# Nanobody mutations against a Sphingomonadales DUF1318 protein

This site on the DUF1318 domain-containing protein from Sphingomonadales posed a problem of mixed chemistry. Nonpolar and charged side chains lay close together on a helical surface bordered by loops, so a binder had to accommodate both within a small area.

Target sequence: MIRFIKKSCFQSLSRTAFALGLTLATAAGAQGGDDILQSGLANGVIGEKIDGYMGFAKSPSSSIKASVDALNIKRRAAYTAEAAKRGVTVEEWAVAVGCKTLASRVQDGQFYALADGKWQKKSGPIALPSTCG

Starting nanobody (VHH): EVQLVESGGGLVQPGGSLRLSCAASGFTGGTLGMGWFRQAPGQEREFVAWILFILNKTYYSDSAKGRFTISRDNAKNTVYLQMNSLKPEDTGVYFCAKSGINLNRLEEGLSWGQGTQVTVSS

Backbone model:
């Protein structure tokens, strides 16, 4: 909802911070997820959609699916914050980012999808809808 | 410069219907969506309905769902709000709004019309 994503009342939770003496952080999670996403992009399993989210051009492995789901959760959180600042819906801001992503960040050989949901392999500039600008 | 011109407001009985129109004129490239807000005297402007053009997705406030329908005429860059089963609580000034994007500088903002009065009373 426009402006209708009212600034949520951020209640600061005063939590006693436990100083956990973790001298060893495993490099799992985020790094492994990033490698998995890059592999999925390179193999044409995943790609960018104009709605601002990563999608599945082919059936993904469980690890690729988990990594894309985590990415999309992070993206939605970021889009929600930006949409609130601008007084637009989260979906509208996500599409604005999607337009820019397809215009500049998708590389030749990678897959993408426009609003019709059809997956295409990028070869040269993407023919974006006029509503992208 | 983009200009939004609302029309179709007026006086109507409870249970009646009105159709609002909003025509966008001027340069309209990069329009992501258009929609309607309303404001009663002494109240904050509130969301009514929105259509996101690229995804052809519509959004409604809780008070509008089931009674109001937003649609567009892509050829004329015009959106409509069909308002049915009108209630006195729907009385207010209805404002059209549009959004836009600049791909070179990922920019977005709202442009507003001047408003059209809707009055629902017996």

All structures and effects on binding were computed, with none measured experimentally. Numbering is sequential along each chain, and every mutation was in the binder.

## L to V at position 55, Y to H at 59, I to M at 101

In the starting binder, L55 of CDR2 lay against target D51 and V95, Y59 against target E91, and I101 of CDR3 against target A96. With all three mutations, engagement was predicted to be impaired. No reliable pose emerged, and no single mutation could be blamed.

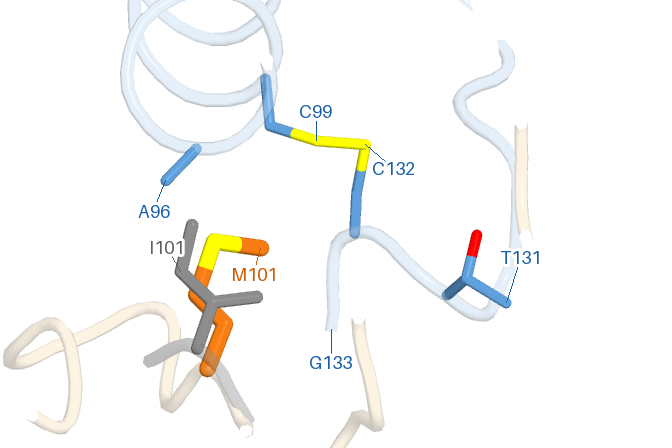
I to M at position 101, overlaid on the earlier pose, with the old side chain gray, the new one orange, and target residues including A96, C99 and C132 blue. The close-ups each come from a single predicted structure, whose polar contacts are dashed; the description keeps to bonds found in a majority of the models.

## G to S at position 109

Binder G109 in CDR3 had no consistent contact with the target. The predicted outcome of serine was an improvement, making this the best design so far. Serine made no lasting contact either, so the contacts did not explain the gain; it may have restricted the loop's flexibility.

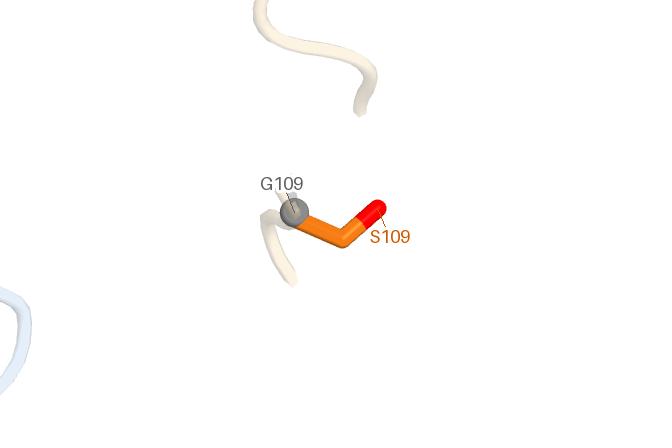
G to S at position 109, with the old binder overlaid on the new pose and no target residue close enough to draw.

## L to Y at position 32, L to F at 55, R to G at 105

Binder L32 in CDR1 touched target E92 and A96, L55 touched target D51 and V95, and R105 in CDR3 had no regular partner. Predicted binding fell far below the best design so far. The mutant could not be placed reliably. Aromatic crowding or a looser CDR3 could have been responsible.

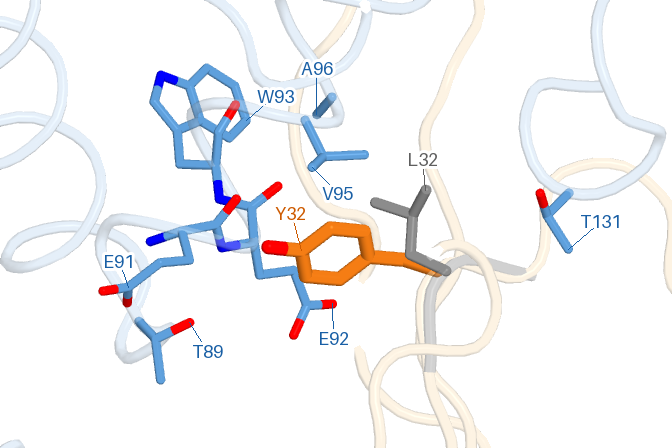
L to Y at position 32, overlaid on the earlier pose near target E92, W93 and A96.

## G to T at position 30

Binder G30 in CDR1 shared a backbone-to-backbone hydrogen bond with target S130. With threonine there, engagement was expected to weaken. T30 packed against target C132 and hydrogen-bonded to its backbone, but the pose shifted. Binder I54, I101 and L103 gained packing, while S99 lost its hydrogen bond to target E92, and F47 and Y59 left target F4 and T89, respectively. Making room for a side chain apparently cost more than it returned.

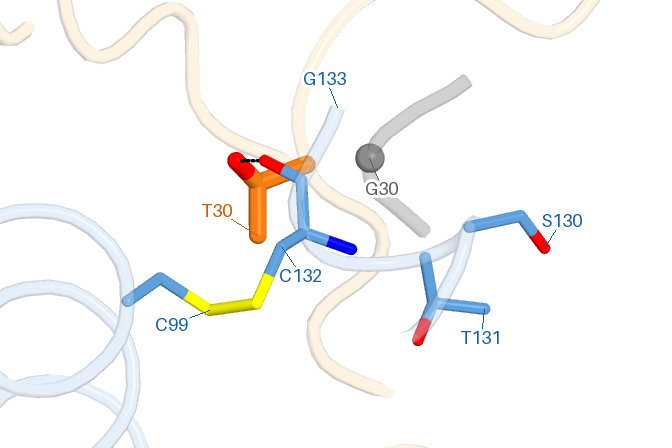
G to T at position 30, near target S130, T131 and C132.

## G to Q at position 30, T to F at 31, I to V at 101

Binder G30 and T31 hydrogen-bonded through their backbones to those of target S130 and T131, while I101 touched target A96. The computed outcome was a large loss. No dependable pose remained. Disturbed backbone pairing was plausible, although the mutations' effects could not be separated.

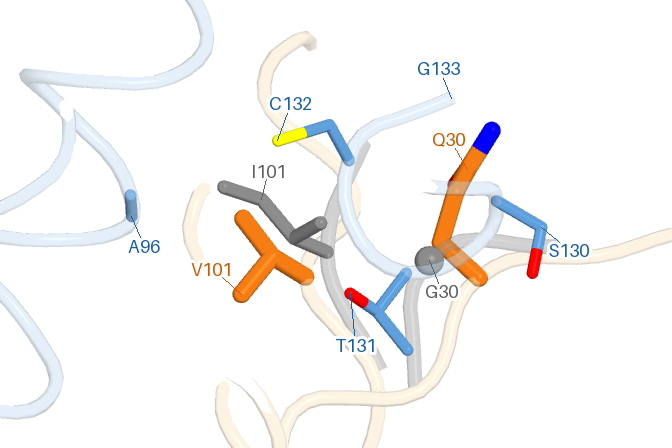
G to Q at position 30 and I to V at 101, near target A96, S130 and T131.

## G to H at position 30

Histidine alone replaced the glycine paired with target S130. Predicted binding dropped sharply against the best design so far. The pose was uncertain, but the ring may have obstructed the close approach of the two backbones.

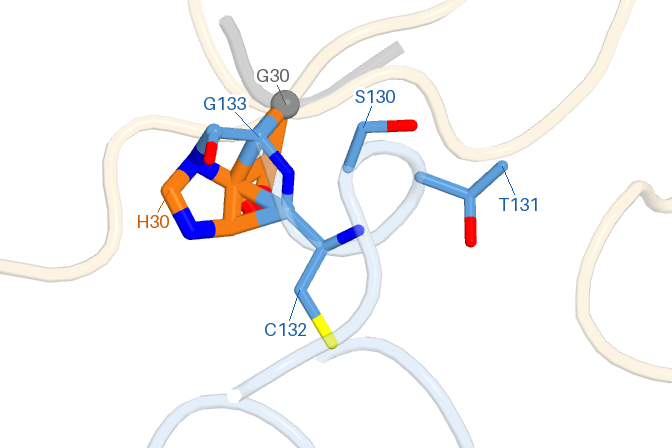
G to H at position 30, beside target S130 through G133.

## N to I at position 104

Binder N104 in CDR3 only grazed target K100. With isoleucine, engagement was predicted to be severely impaired. No convincing pose emerged, and so faint a contact did not explain the loss. A beta-branched residue may have distorted the loop.

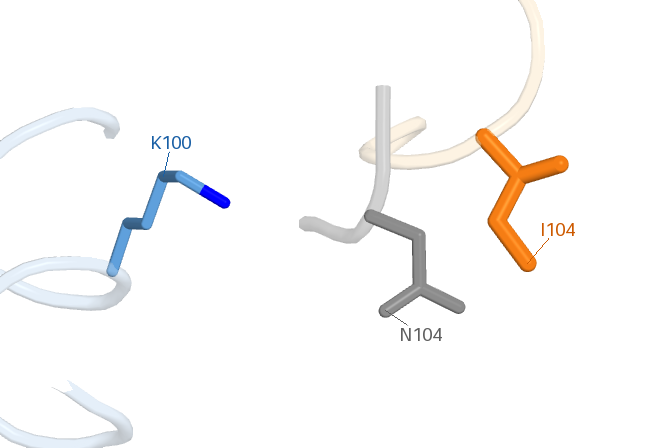
N to I at position 104, overlaid on the earlier pose beside target K100.

## L to W at position 103

Binder L103 in CDR3 rested against target C99 and K100, with a backbone hydrogen bond to the latter. The modelled outcome of tryptophan was a large loss. Its placement was unresolved, but the indole was probably too bulky for the space leucine occupied.

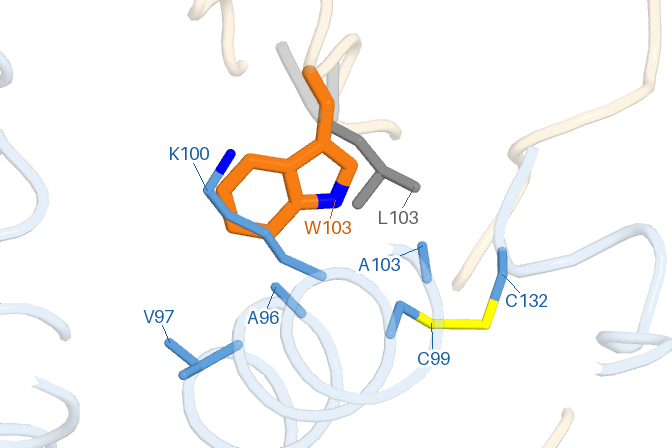
L to W at position 103, overlaid on the earlier pose near target C99, K100 and A103.

## G to L at position 30

Leucine added a nonpolar side chain where binder G30 met the backbone of target S130. Computed binding was far below the best design so far. No trustworthy pose was found; as with histidine, bulk seemed the likely difficulty.

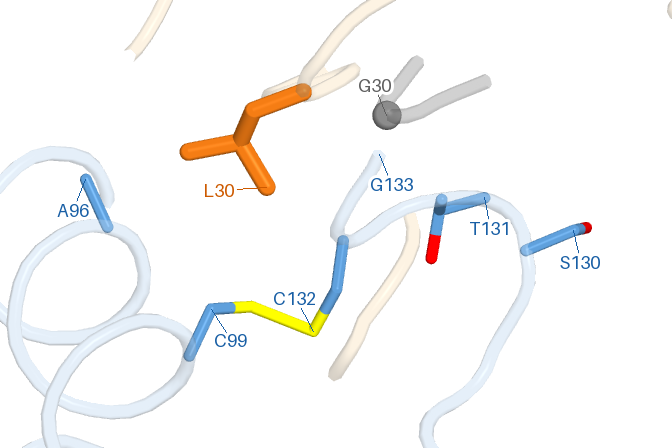
G to L at position 30, near target C99, S130 and C132.

## F to N at position 53

Binder F53 in CDR2 leaned on target T131. With asparagine, engagement was expected to be greatly weakened. The pose became uncertain, perhaps because a small polar amide could not replace the ring's packing surface.

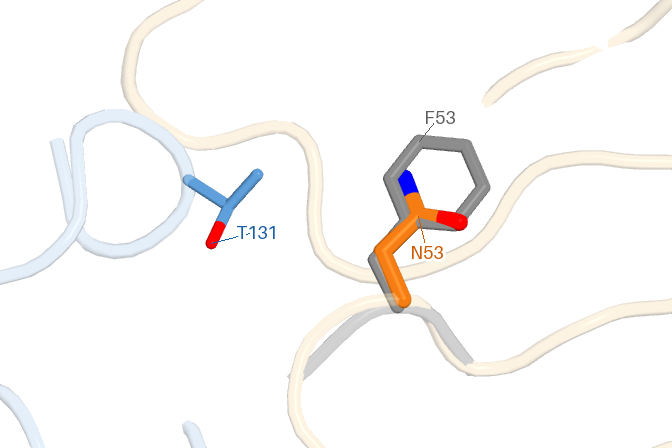
F to N at position 53, beside target T131.

## T to A at position 31

Binder T31 in CDR1 paired its backbone with that of target T131. The predicted outcome of alanine was a large loss, with no reliable pose. Alanine could in principle make the same hydrogen bond, so threonine's side chain may have helped shape CDR1.

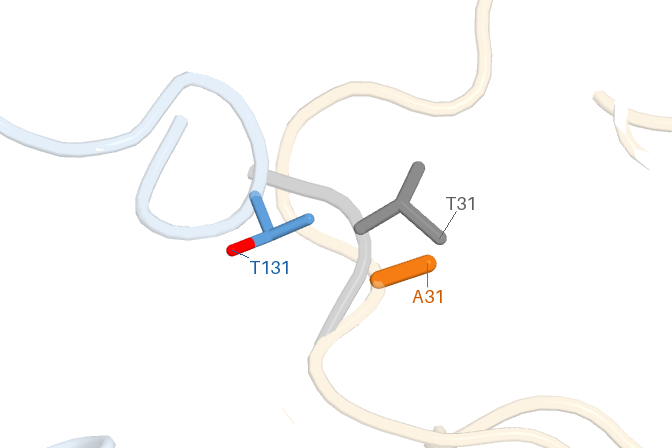
T to A at position 31, beside target T131.

## E to I at position 108

Binder E108 in CDR3 pressed against target E92, bringing negative charges together. With isoleucine, predicted binding rose far above the best design so far, and the mutation was carried forward. I108 packed against target W93 and A96. Binder I101 also reached target C132, and N104 gained a backbone hydrogen bond to target K100. Relief of repulsion and added nonpolar packing probably both contributed.

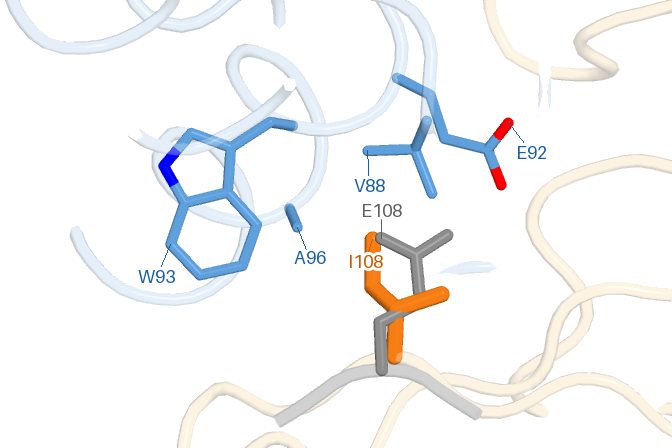
E to I at position 108, among target V88, E92, W93 and A96.

## I to L at position 101, N to E at 104, L to F at 110

In CDR3, binder I101 now touched target A96 and C132, N104 had its backbone bond to target K100, and L110 had no persistent contact. With these mutations together, engagement was predicted to be enhanced, and all three were kept.

L101 added contact with target C99, E104 retained the backbone bond, and F110 reached target V88. Binder Y59 gained a hydrogen bond to target T89, while I108 left target A96. Broader nonpolar coverage may have helped, but no mutation could be credited individually.

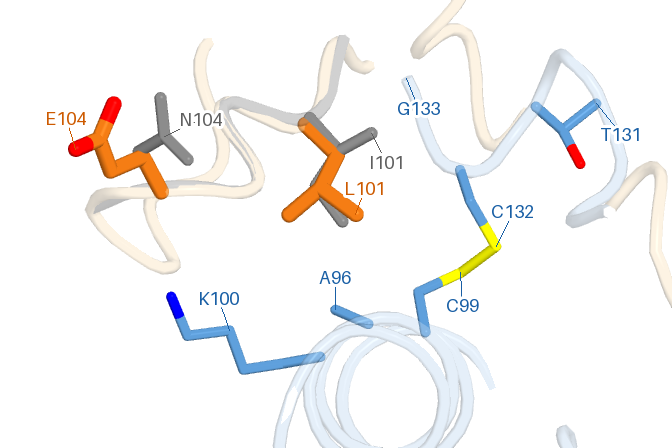
I to L at position 101 and N to E at 104, near target A96, C99, K100 and C132.

## I to V at position 54

Binder I54 in CDR2 nestled against target I50, V95 and T131. With valine, predicted binding was about level with the best design so far, so isoleucine stayed. V54 kept the same partners, suggesting that the extra carbon mattered little. Binder T31 gained a backbone hydrogen bond to target T131, while F53 lost its packing there.

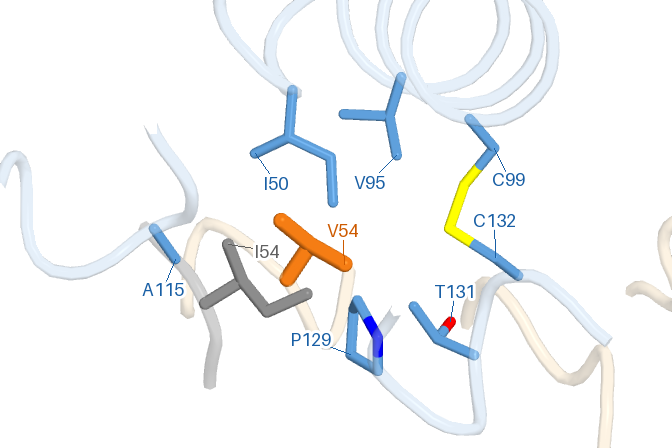
I to V at position 54, near target I50, V95 and T131.

## L to P at position 106

Binder L106 in CDR3 covered target W93, A96 and V97. With proline, engagement was predicted to be impaired. P106 only brushed target R86 and W93, and binder E104 lost its backbone bond to target K100. Binder L103 and I108 gained contacts with target C132 and A96, respectively, but these apparently could not offset proline's shorter reach and constrained backbone.

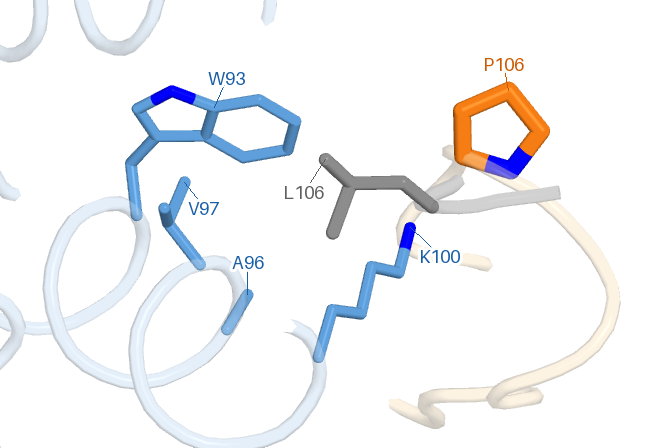
L to P at position 106, near target W93, A96, V97 and K100.

## G to L at position 30, with the revised CDR3

Leucine again replaced the glycine paired with target S130, now in a binder carrying the later CDR3 mutations. The computed outcome was a loss, and glycine stayed. L30 touched target G133 but lacked the backbone bond, again suggesting that a side chain interfered with close pairing.

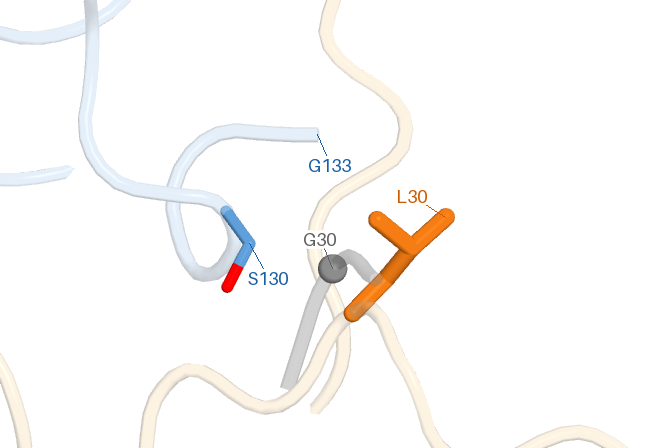
G to L at position 30, with the old binder overlaid on the new pose near target S130 and G133.

## The resulting design and the target's preferences

The best design overall combined I to L at position 101, N to E at 104, E to I at 108, G to S at 109 and L to F at 110. Its predicted binding ranked far above the start, and its interface was modelled with confidence.

Final sequence: EVQLVESGGGLVQPGGSLRLSCAASGFTGGTLGMGWFRQAPGQEREFVAWILFILNKTYYSDSAKGRFTISRDNAKNTVYLQMNSLKPEDTGVYFCAKSGLNLERLEISFSWGQGTQVTVSS

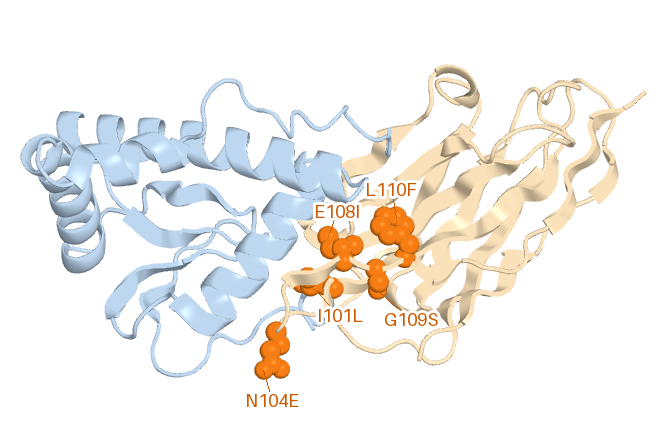
The final complex, with the target pale blue, the binder pale orange and side chains that differ from the start as orange spheres.

The predictions favored nonpolar CDR3 side chains along the target's helical face: leucines at binder positions 101, 103 and 106, and isoleucine at 108. In the final model, I108 met target V88 and W93, with F110 also against V88. CDR2 supplied further packing through an aromatic at 53, isoleucine or valine at 54, and leucine at 55.

The favored design also gave the target's acids polar partners. Binder W50 and S99 hydrogen-bonded to target E92, while K57 formed a salt bridge and Y59 a hydrogen bond with target E91, although none was mutated alone. Beside the target's C-terminal backbone, the predictions favored glycine at binder position 30 and threonine at 31. Serine was preferred to glycine at 109 despite making no direct contact.

The predictions argued against an acid at binder position 108, added bulk at 30 or 103, alanine at 31, asparagine at 53, isoleucine at 104 and proline at 106.